The target is the toxin ParE1/3/4 from Bacillota.

Target sequence: MSGHKVVYSEQAEKDLREIYEYIALTLLEPDIAKGQARRIMDAVVKLHHMPLRHQLYEKEPWRSKGLRVLPVDNYLVFYLPVEKQKTVAVVRIMYGGRNVEEQLLRTDTDK

Starting nanobody, numbered sequentially along the chain: QVQLQESGGGLVQPGGSLRLSCAASGTGGIYLTQGWYRQAPGKERELVASIQYNGDIDYAESVEGRFTISRDNVKNTLYLQMNSLKPEDTAMYYCRDNFGESWGQGTQVTVSS

Modelled complex:
Amino acid sequence: MSGHKVVYSEQAEKDLREIYEYIALTLLEPDIAKGQARRIMDAVVKLHHMPLRHQLYEKEPWRSKGLRVLPVDNYLVFYLPVEKQKTVAVVRIMYGGRNVEEQLLRTDTDK
Amino acid sequence: QVQLQESGGGLVQPGGSLRLSCAASGTGGIYLTQGWYRQAPGKERELVASIQYNGDIDYAESVEGRFTISRDNVKNTLYLQMNSLKPEDTAMYYCRDNFGESWGQGTQVTVSS
């Protein structure tokens, strides 16, 4: 019970699945896909401890909302610590070399 | 993608025990959340127990203390140990893999005197 409960949003689970499927099925590298997914999931588990230690995303409105960024290899894990509930919500998981801001703006449409 | 096969259901007397298994294949053993659900006639499918990659486990209040969820990570198999079974536990039991967005076909559990 010490530390934060870490949960994935529906979109973040889909992001992780799409990362796995791209590497495994499009690049035909299933062992690499498994390894990549494992490293992301293991890093996310560690967010139960001191989730405020990673940098805030630099651009608004996300910075003011408290969105934080955890880099894992070439991927970025975007998460929100919700301190009043002692919860970390993983919001998105994206490849860090592209359209990060554009993808984050689309996330705000998860009605 | 992920294919799930349940087994271990059957007919049992009240107070008895059953162990359900769910063998998963497809994504090389990657999962985030897996769980057991059940659906009794005329009712909605309800969560019975879930297990997350980080080890967190949740139970429905109605089964807590009687049921135990577990995984064999080598065999990629999810289990539900059901003890002290009651007639109210009678239902079709389904395995769910959230990462693969997959359900099994179900295994019937019937608790009858």

Every structure and every effect on binding described here comes from computation, not from measurement.

The first candidate carries Y31F, L32M and Y53R. In the starting nanobody, Y31 grazes the target's M41, L32 rests against its Y8, E13, L16 and M41, and Y53 lies along its R38, M41 and V45 while hydrogen bonding to R38 and D42. The predicted effect is strongly negative. No reliable binding pose emerges. An arginine at 53 might be repelled by the target's R38, but the three substitutions cannot be judged separately.

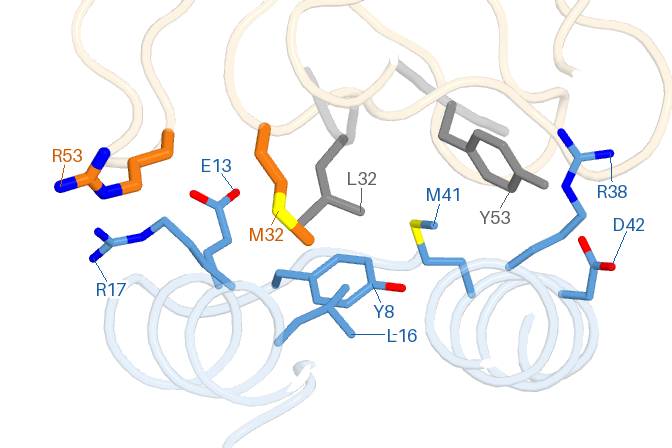
L32M and Y53R near the target's Y8, E13, M41, R38 and D42, with old side chains in gray, new ones in orange and target residues in blue. These views use one predicted model apiece and draw its polar contacts as dashes; only those that persist from model to model count as bonds in the text.

The next candidate combines G29I, G100H and E101P. Binder G29 has no steady contact, G100 only brushes the target's R17, and E101 forms a salt bridge with that arginine. Computed binding goes up, and all three substitutions are carried forward as the running best. P101 now leans on R17, while H100 has no consistent partner. The backbones of I29 and G28 gain hydrogen bonds to the target's K34 and Y20, respectively, although L32 loses touch with its L16. Replacing glycines and adding a proline may stiffen the loops enough to outweigh the lost salt bridge.

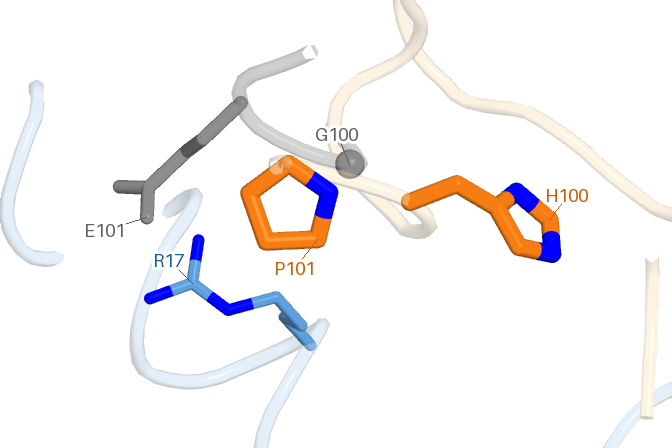
E101P and G100H beside the target's R17.

T27V and F99Y alter a threonine that touches the target's P30 and a phenylalanine set against its L16, R17, Y20 and A37. This pair is predicted to be severely damaging, and the complex cannot be modelled with confidence. The added hydroxyl at 99 may fit poorly in a largely nonpolar site, though losing the hydroxyl at 27 could also matter.

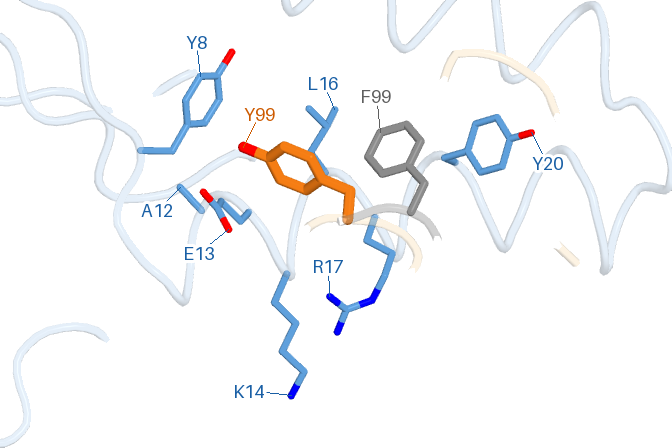
F99Y laid onto the earlier design's pose, near the target's L16, R17 and Y20.

Another candidate pairs N98S with F99L. Binder N98 makes only marginal contact with the target's E13 and R17, and F99 occupies the site just described. The candidate outperforms in silico and becomes the running best, so both substitutions stay. L99 touches only L16 and R17, but the S98 backbone hydrogen bonds to R17, binder T33 hydrogen bonds to E13, and H100 settles against Y20. Smaller side chains at 98 and 99 may let the neighboring residues seat better on this target helix.

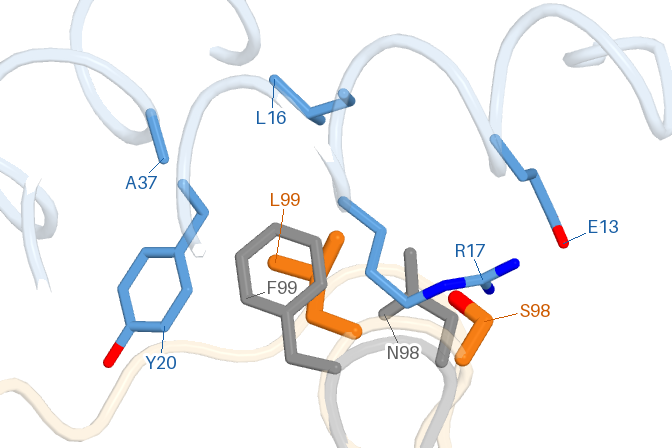
F99L and N98S with the target's E13, L16, R17, Y20 and A37.

T27R, Y53S and D56E come together. Binder T27 touches the target's P30, Y53 covers its M41, D42 and V45 and hydrogen bonds to D42, and D56 just reaches its K5. The result is expected to be a much weaker binder, with no dependable pose. Serine can replace neither the surface nor the reach of the tyrosine, which is a plausible but unisolated cause.

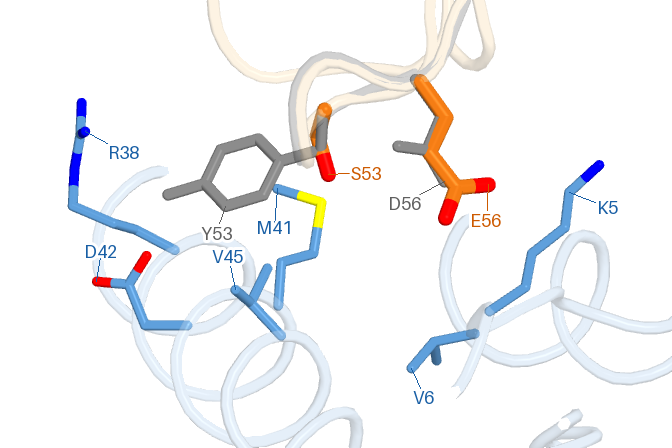
Y53S and D56E laid onto the earlier design's pose, near the target's K5, M41, D42 and V45.

I29G and L99F restore two starting residues. In the running best, the I29 backbone bonds to the target's K34, and L99 lies against its L16 and R17. Computed binding goes down sharply. F99 keeps both partners and S98 gains a hydrogen bond to E13, but G29 merely skims R38. The binder's T27–P30 contact and its G28–Y20 and T33–E13 hydrogen bonds also disappear. These losses suggest that CDR1 sits less securely, whether from glycine's flexibility or the bulkier ring at 99.

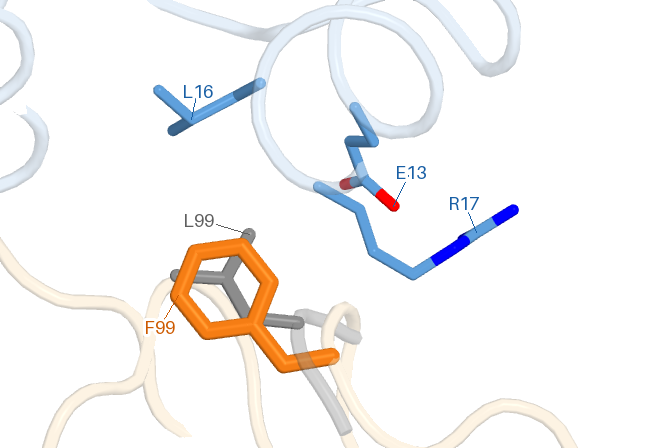
L99F with the target's E13, L16 and R17.

In the candidate with I30S and D56E, the isoleucine being replaced contacts the target's Y20, K34, A37, R38 and M41, while the aspartate is at the fringe of its K5. The predicted effect is heavily negative, and no trustworthy pose is found. A small polar serine probably leaves the broad nonpolar site under I30 unfilled, though a cost from D56E cannot be excluded.

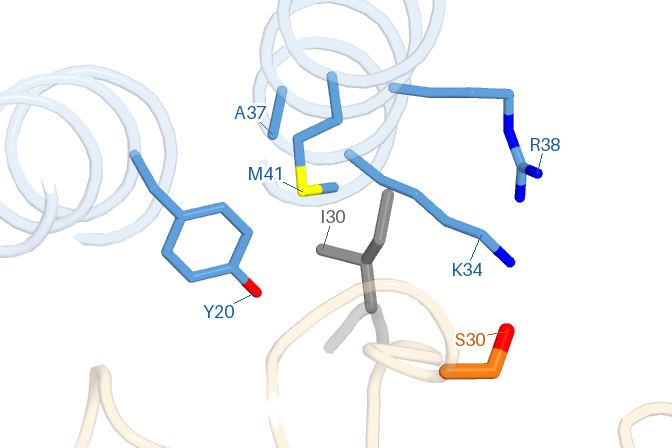
I30S laid onto the earlier design's pose, among the target's Y20, K34, A37, R38 and M41.

L99Y and H100W enlarge two CDR3 residues, the first resting on the target's L16 and R17 and the second on its Y20. The candidate underperforms in silico by a wide margin. Y99 contacts R17 and bonds to it through the backbone but leaves L16, and W100 gives up Y20 for a glancing touch of R17. Binder D58 gains a salt bridge to the target's K5, while CDR1 loses contacts with P30, K34 and R38. The two large rings may be shifting the whole nanobody.

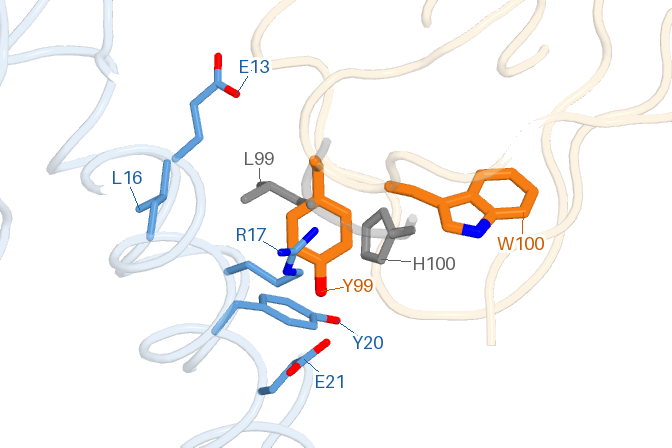
L99Y and H100W near the target's L16, R17 and Y20.

G28D and Y31M replace a glycine whose backbone bonds to the target's Y20 and a tyrosine that hardly meets its M41. Together they are predicted to be damaging. M31 remains peripheral, and D28 keeps the bond and adds contact with P30, but brings its charge close to the target's D31. Repulsion there may explain why the binder loses its T27–P30 contact and its I29–K34 and T33–E13 bonds. A new salt bridge from D58 to the target's K5 does not make up the difference.

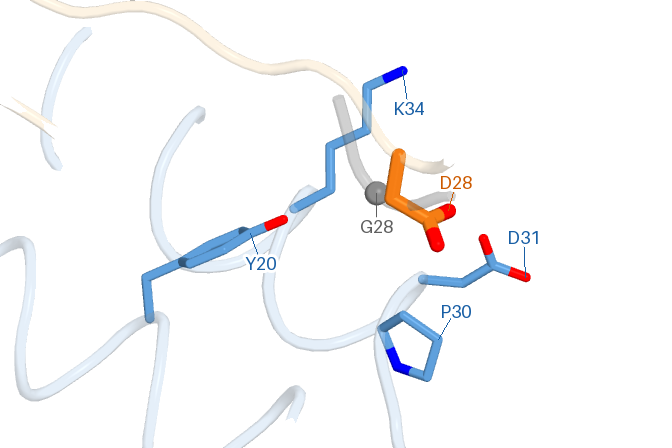
G28D with the target's Y20, P30, D31 and K34.

With Y31D and L32V, the residues changed are that same peripheral tyrosine and the leucine spanning the target's Y8, E13, L16 and M41. A far weaker binder is expected. D31 still only grazes M41, and V32 reaches just Y8 and E13. The backbone bonds from binder positions 28 and 29 vanish, as does the contact of I30 with the target's R38. Valine seems too short to span this site, although the new charge at 31 may contribute.

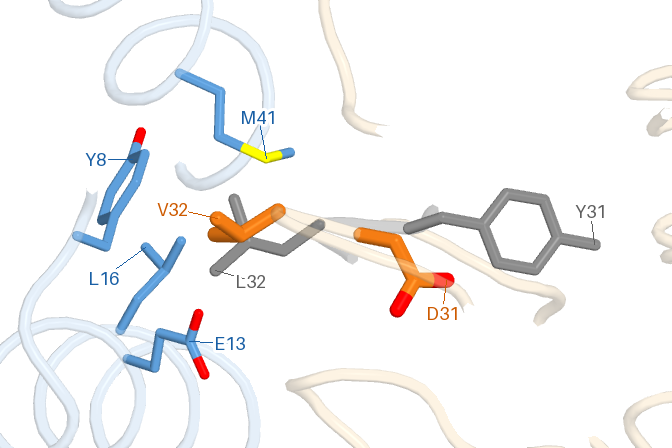
L32V and Y31D with the target's Y8, E13, L16 and M41.

G28F and L99Y put aromatic rings in place of the glycine bonded to the target's Y20 and the leucine against its L16 and R17. Computed binding goes down steeply, and the modelling yields no convincing pose. Crowding at either position is possible, and tyrosine at 99 has again appeared in a poorly performing combination.

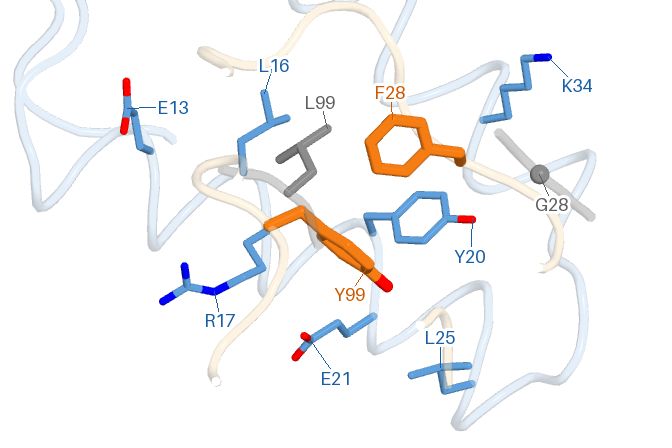
L99Y and G28F near the target's L16, R17, Y20 and K34.

A further candidate makes I30V, S98G and L99F. Binder I30 fills the site running from the target's Y20 to M41, the S98 backbone bonds to R17, and L99 touches L16 and R17. The set is predicted to be very damaging. V30 no longer reaches R38 or M41, G98 keeps the backbone bond, and F99 trades R17 for Y20. Binder H100 loses Y20, and the I29–K34 and T33–E13 bonds go. The phenylalanine may be displacing the histidine, with glycine loosening the loop.

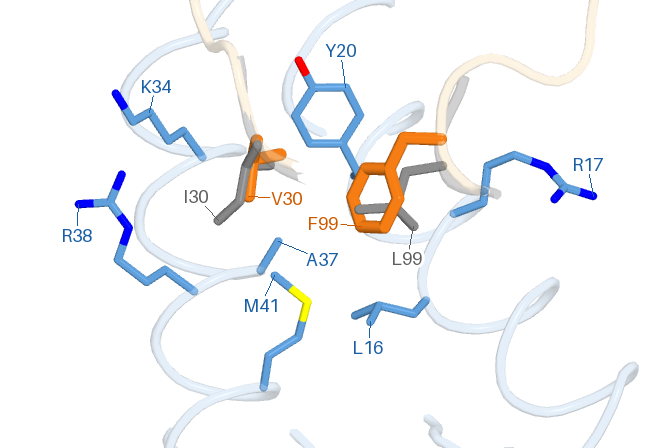
I30V and L99F with the target's L16, R17, Y20, R38 and M41.

I29Y, L32Y and T33K all fall in CDR1, where I29 bonds to the target's K34, L32 spans its Y8, E13, L16 and M41, and T33 bonds to E13. The predicted effect is negative. Y32 retains the leucine's partners and adds a hydrogen bond to E13, but Y29 and K33 only skim K34 and E13, and binder S98 loses its bond to R17. The ring at 32 appears to be accommodated, while the lysine forms no salt bridge despite its complementary charge.

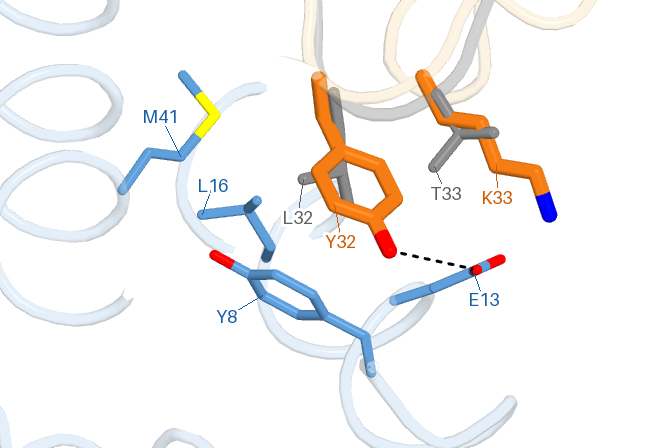
L32Y and T33K with the target's Y8, E13, L16 and M41.

Y31F, N54I and S98N change a tyrosine at the edge of the target's M41, an asparagine against its V45, and the serine whose backbone bonds to its R17. In silico, this candidate greatly underperforms. F31 and I54 keep the same neighbors, while N98 bonds to E13 instead of R17. That switch may cost something, but the contacts do little to explain so large a drop.

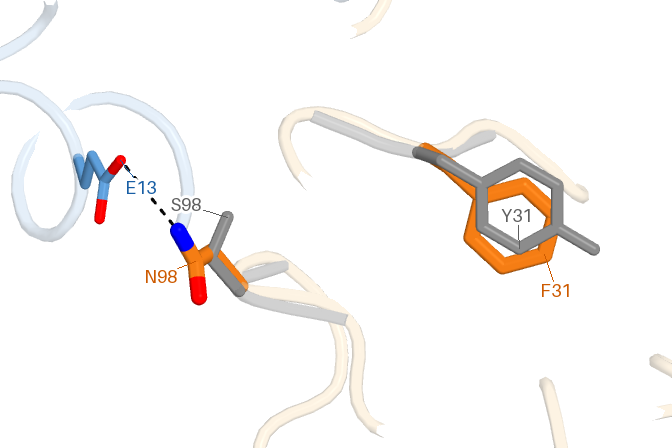
S98N and Y31F, shown with the target's E13.

I30V returns alongside H100F, changing the isoleucine with its broad contact from the target's Y20 to M41 and the histidine on Y20. The pair is predicted to be tolerated, with about the same computed binding, and the running best is kept. V30 touches only Y20, and the binder's I29–K34 and T33–E13 bonds are lost. However, F100 contacts both R17 and Y20, the L99 backbone bonds to R17, and binder Q1 meets the target's L25. Gains around CDR3 may offset the losses in CDR1, which suggests that neither lost bond is indispensable.

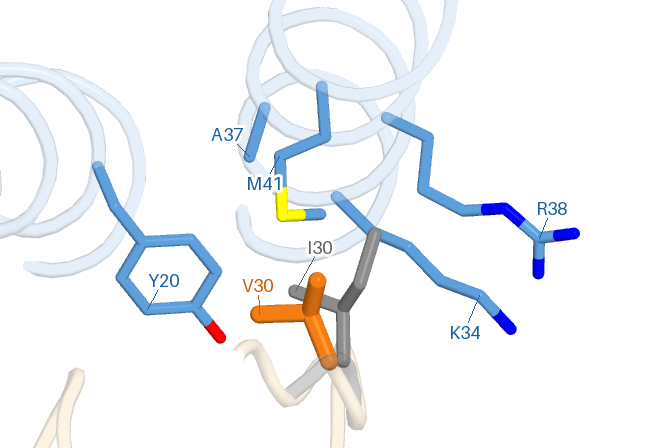
I30V with the target's Y20, K34, A37, R38 and M41.

Y31R and L32M revisit the tyrosine that skirts the target's M41 and the leucine among its Y8, E13, L16 and M41. Expected binding is much weaker. R31 stays marginal, M32 keeps the leucine's partners, and only the bond from binder T33 to E13 is lost, so the contacts leave the size of the effect unexplained. Y31 may help shape the loop, or flexible methionine may fit less snugly than leucine.

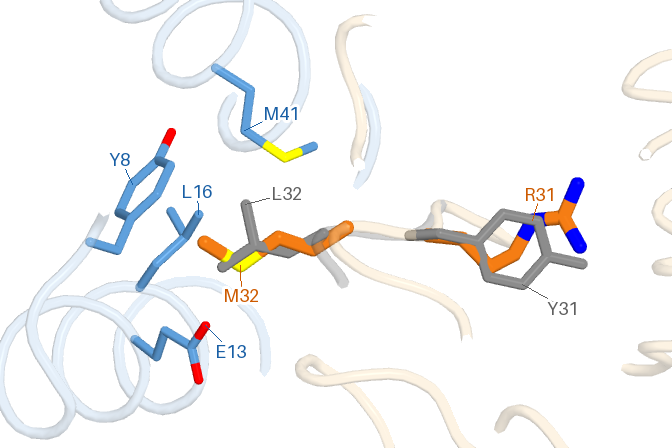
L32M and Y31R with the target's Y8, E13, L16 and M41.

T27E, I29Q and N54E replace residues that touch the target's P30, bond to its K34 and lie against its V45, respectively. The predicted effect is large and negative. Both glutamates keep those neighbors, but Q29 makes only faint contact with K34, and binder T33 loses its bond to E13. Placing charges against nonpolar proline and valine probably costs hydration without supplying a compensating partner.

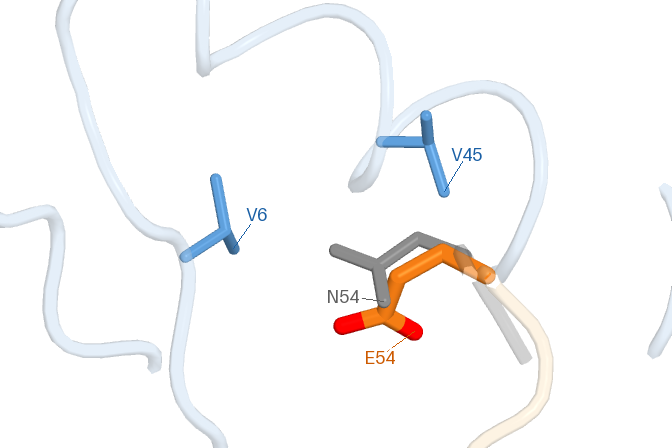
N54E with the target's V6 and V45.

I29E and N54I alter the isoleucine bonded through its backbone to the target's K34 and the asparagine beside its V45. Computed binding goes down drastically, and no credible pose remains. Glutamate might seem suited to lysine and isoleucine to valine, but such pairings ignore loop shape, which either substitution could disturb.

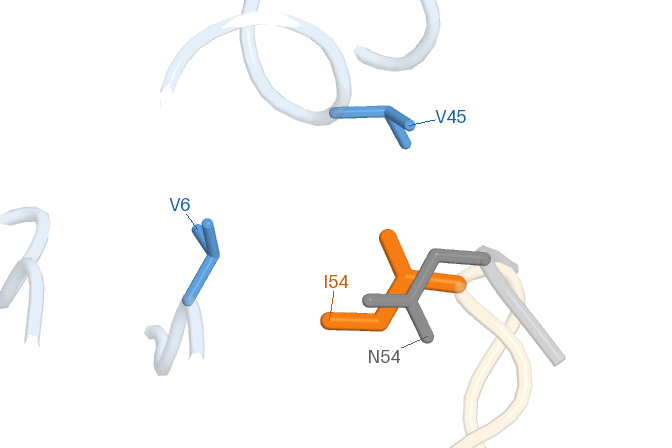
N54I with the target's V6 and V45.

The best design overall is the fourth candidate, carrying G29I, N98S, F99L, G100H and E101P. It is predicted to bind far better than the starting nanobody, and its modelled interface is moderately confident.

Final sequence: QVQLQESGGGLVQPGGSLRLSCAASGTGIIYLTQGWYRQAPGKERELVASIQYNGDIDYAESVEGRFTISRDNVKNTLYLQMNSLKPEDTAMYYCRDSLHPSWGQGTQVTVSS

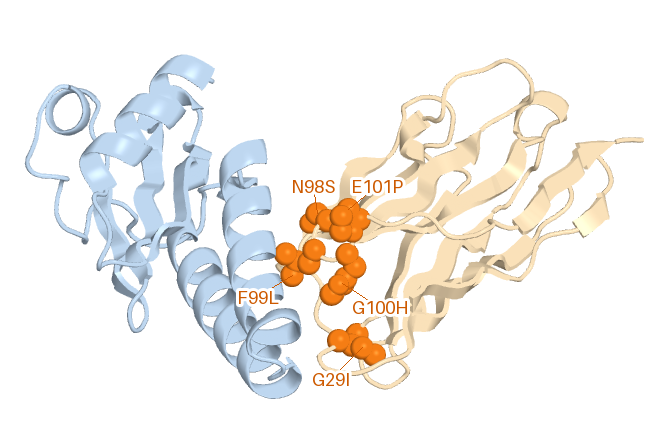
The whole final complex, with the target in pale blue, the binder in pale orange and side chains that differ from the start as orange spheres.

The predictions favor a binder that covers the target's helical surface with well-fitted nonpolar side chains. Binder I30 fills the site formed by the target's Y20, K34, A37, R38 and M41, and L32 spans its Y8, E13, L16 and M41. Both positions appear to want hydrophobic reach, although valine at 30 is tolerated together with F100. Y53 supplies a ring for the target's M41 and V45 and a hydrogen bond to its D42. In CDR3, the favored arrangement is a small serine at 98, leucine against the target's L16 and R17, a modest ring at 100 against Y20, and proline at 101 against R17.

Around this core, the predictions favor keeping the binder's G28 and I29, whose backbones bond to the target's Y20 and K34, along with T33 for E13, and uncharged T27 and N54 beside P30 and V45. Y31 is also best retained despite its slight contact. They disfavor aromatic rings at 99, small polar residues at 30 or 53, valine at 32, and an acid near the target's D31. Because every candidate changes several residues at once, these preferences are inferences from combinations.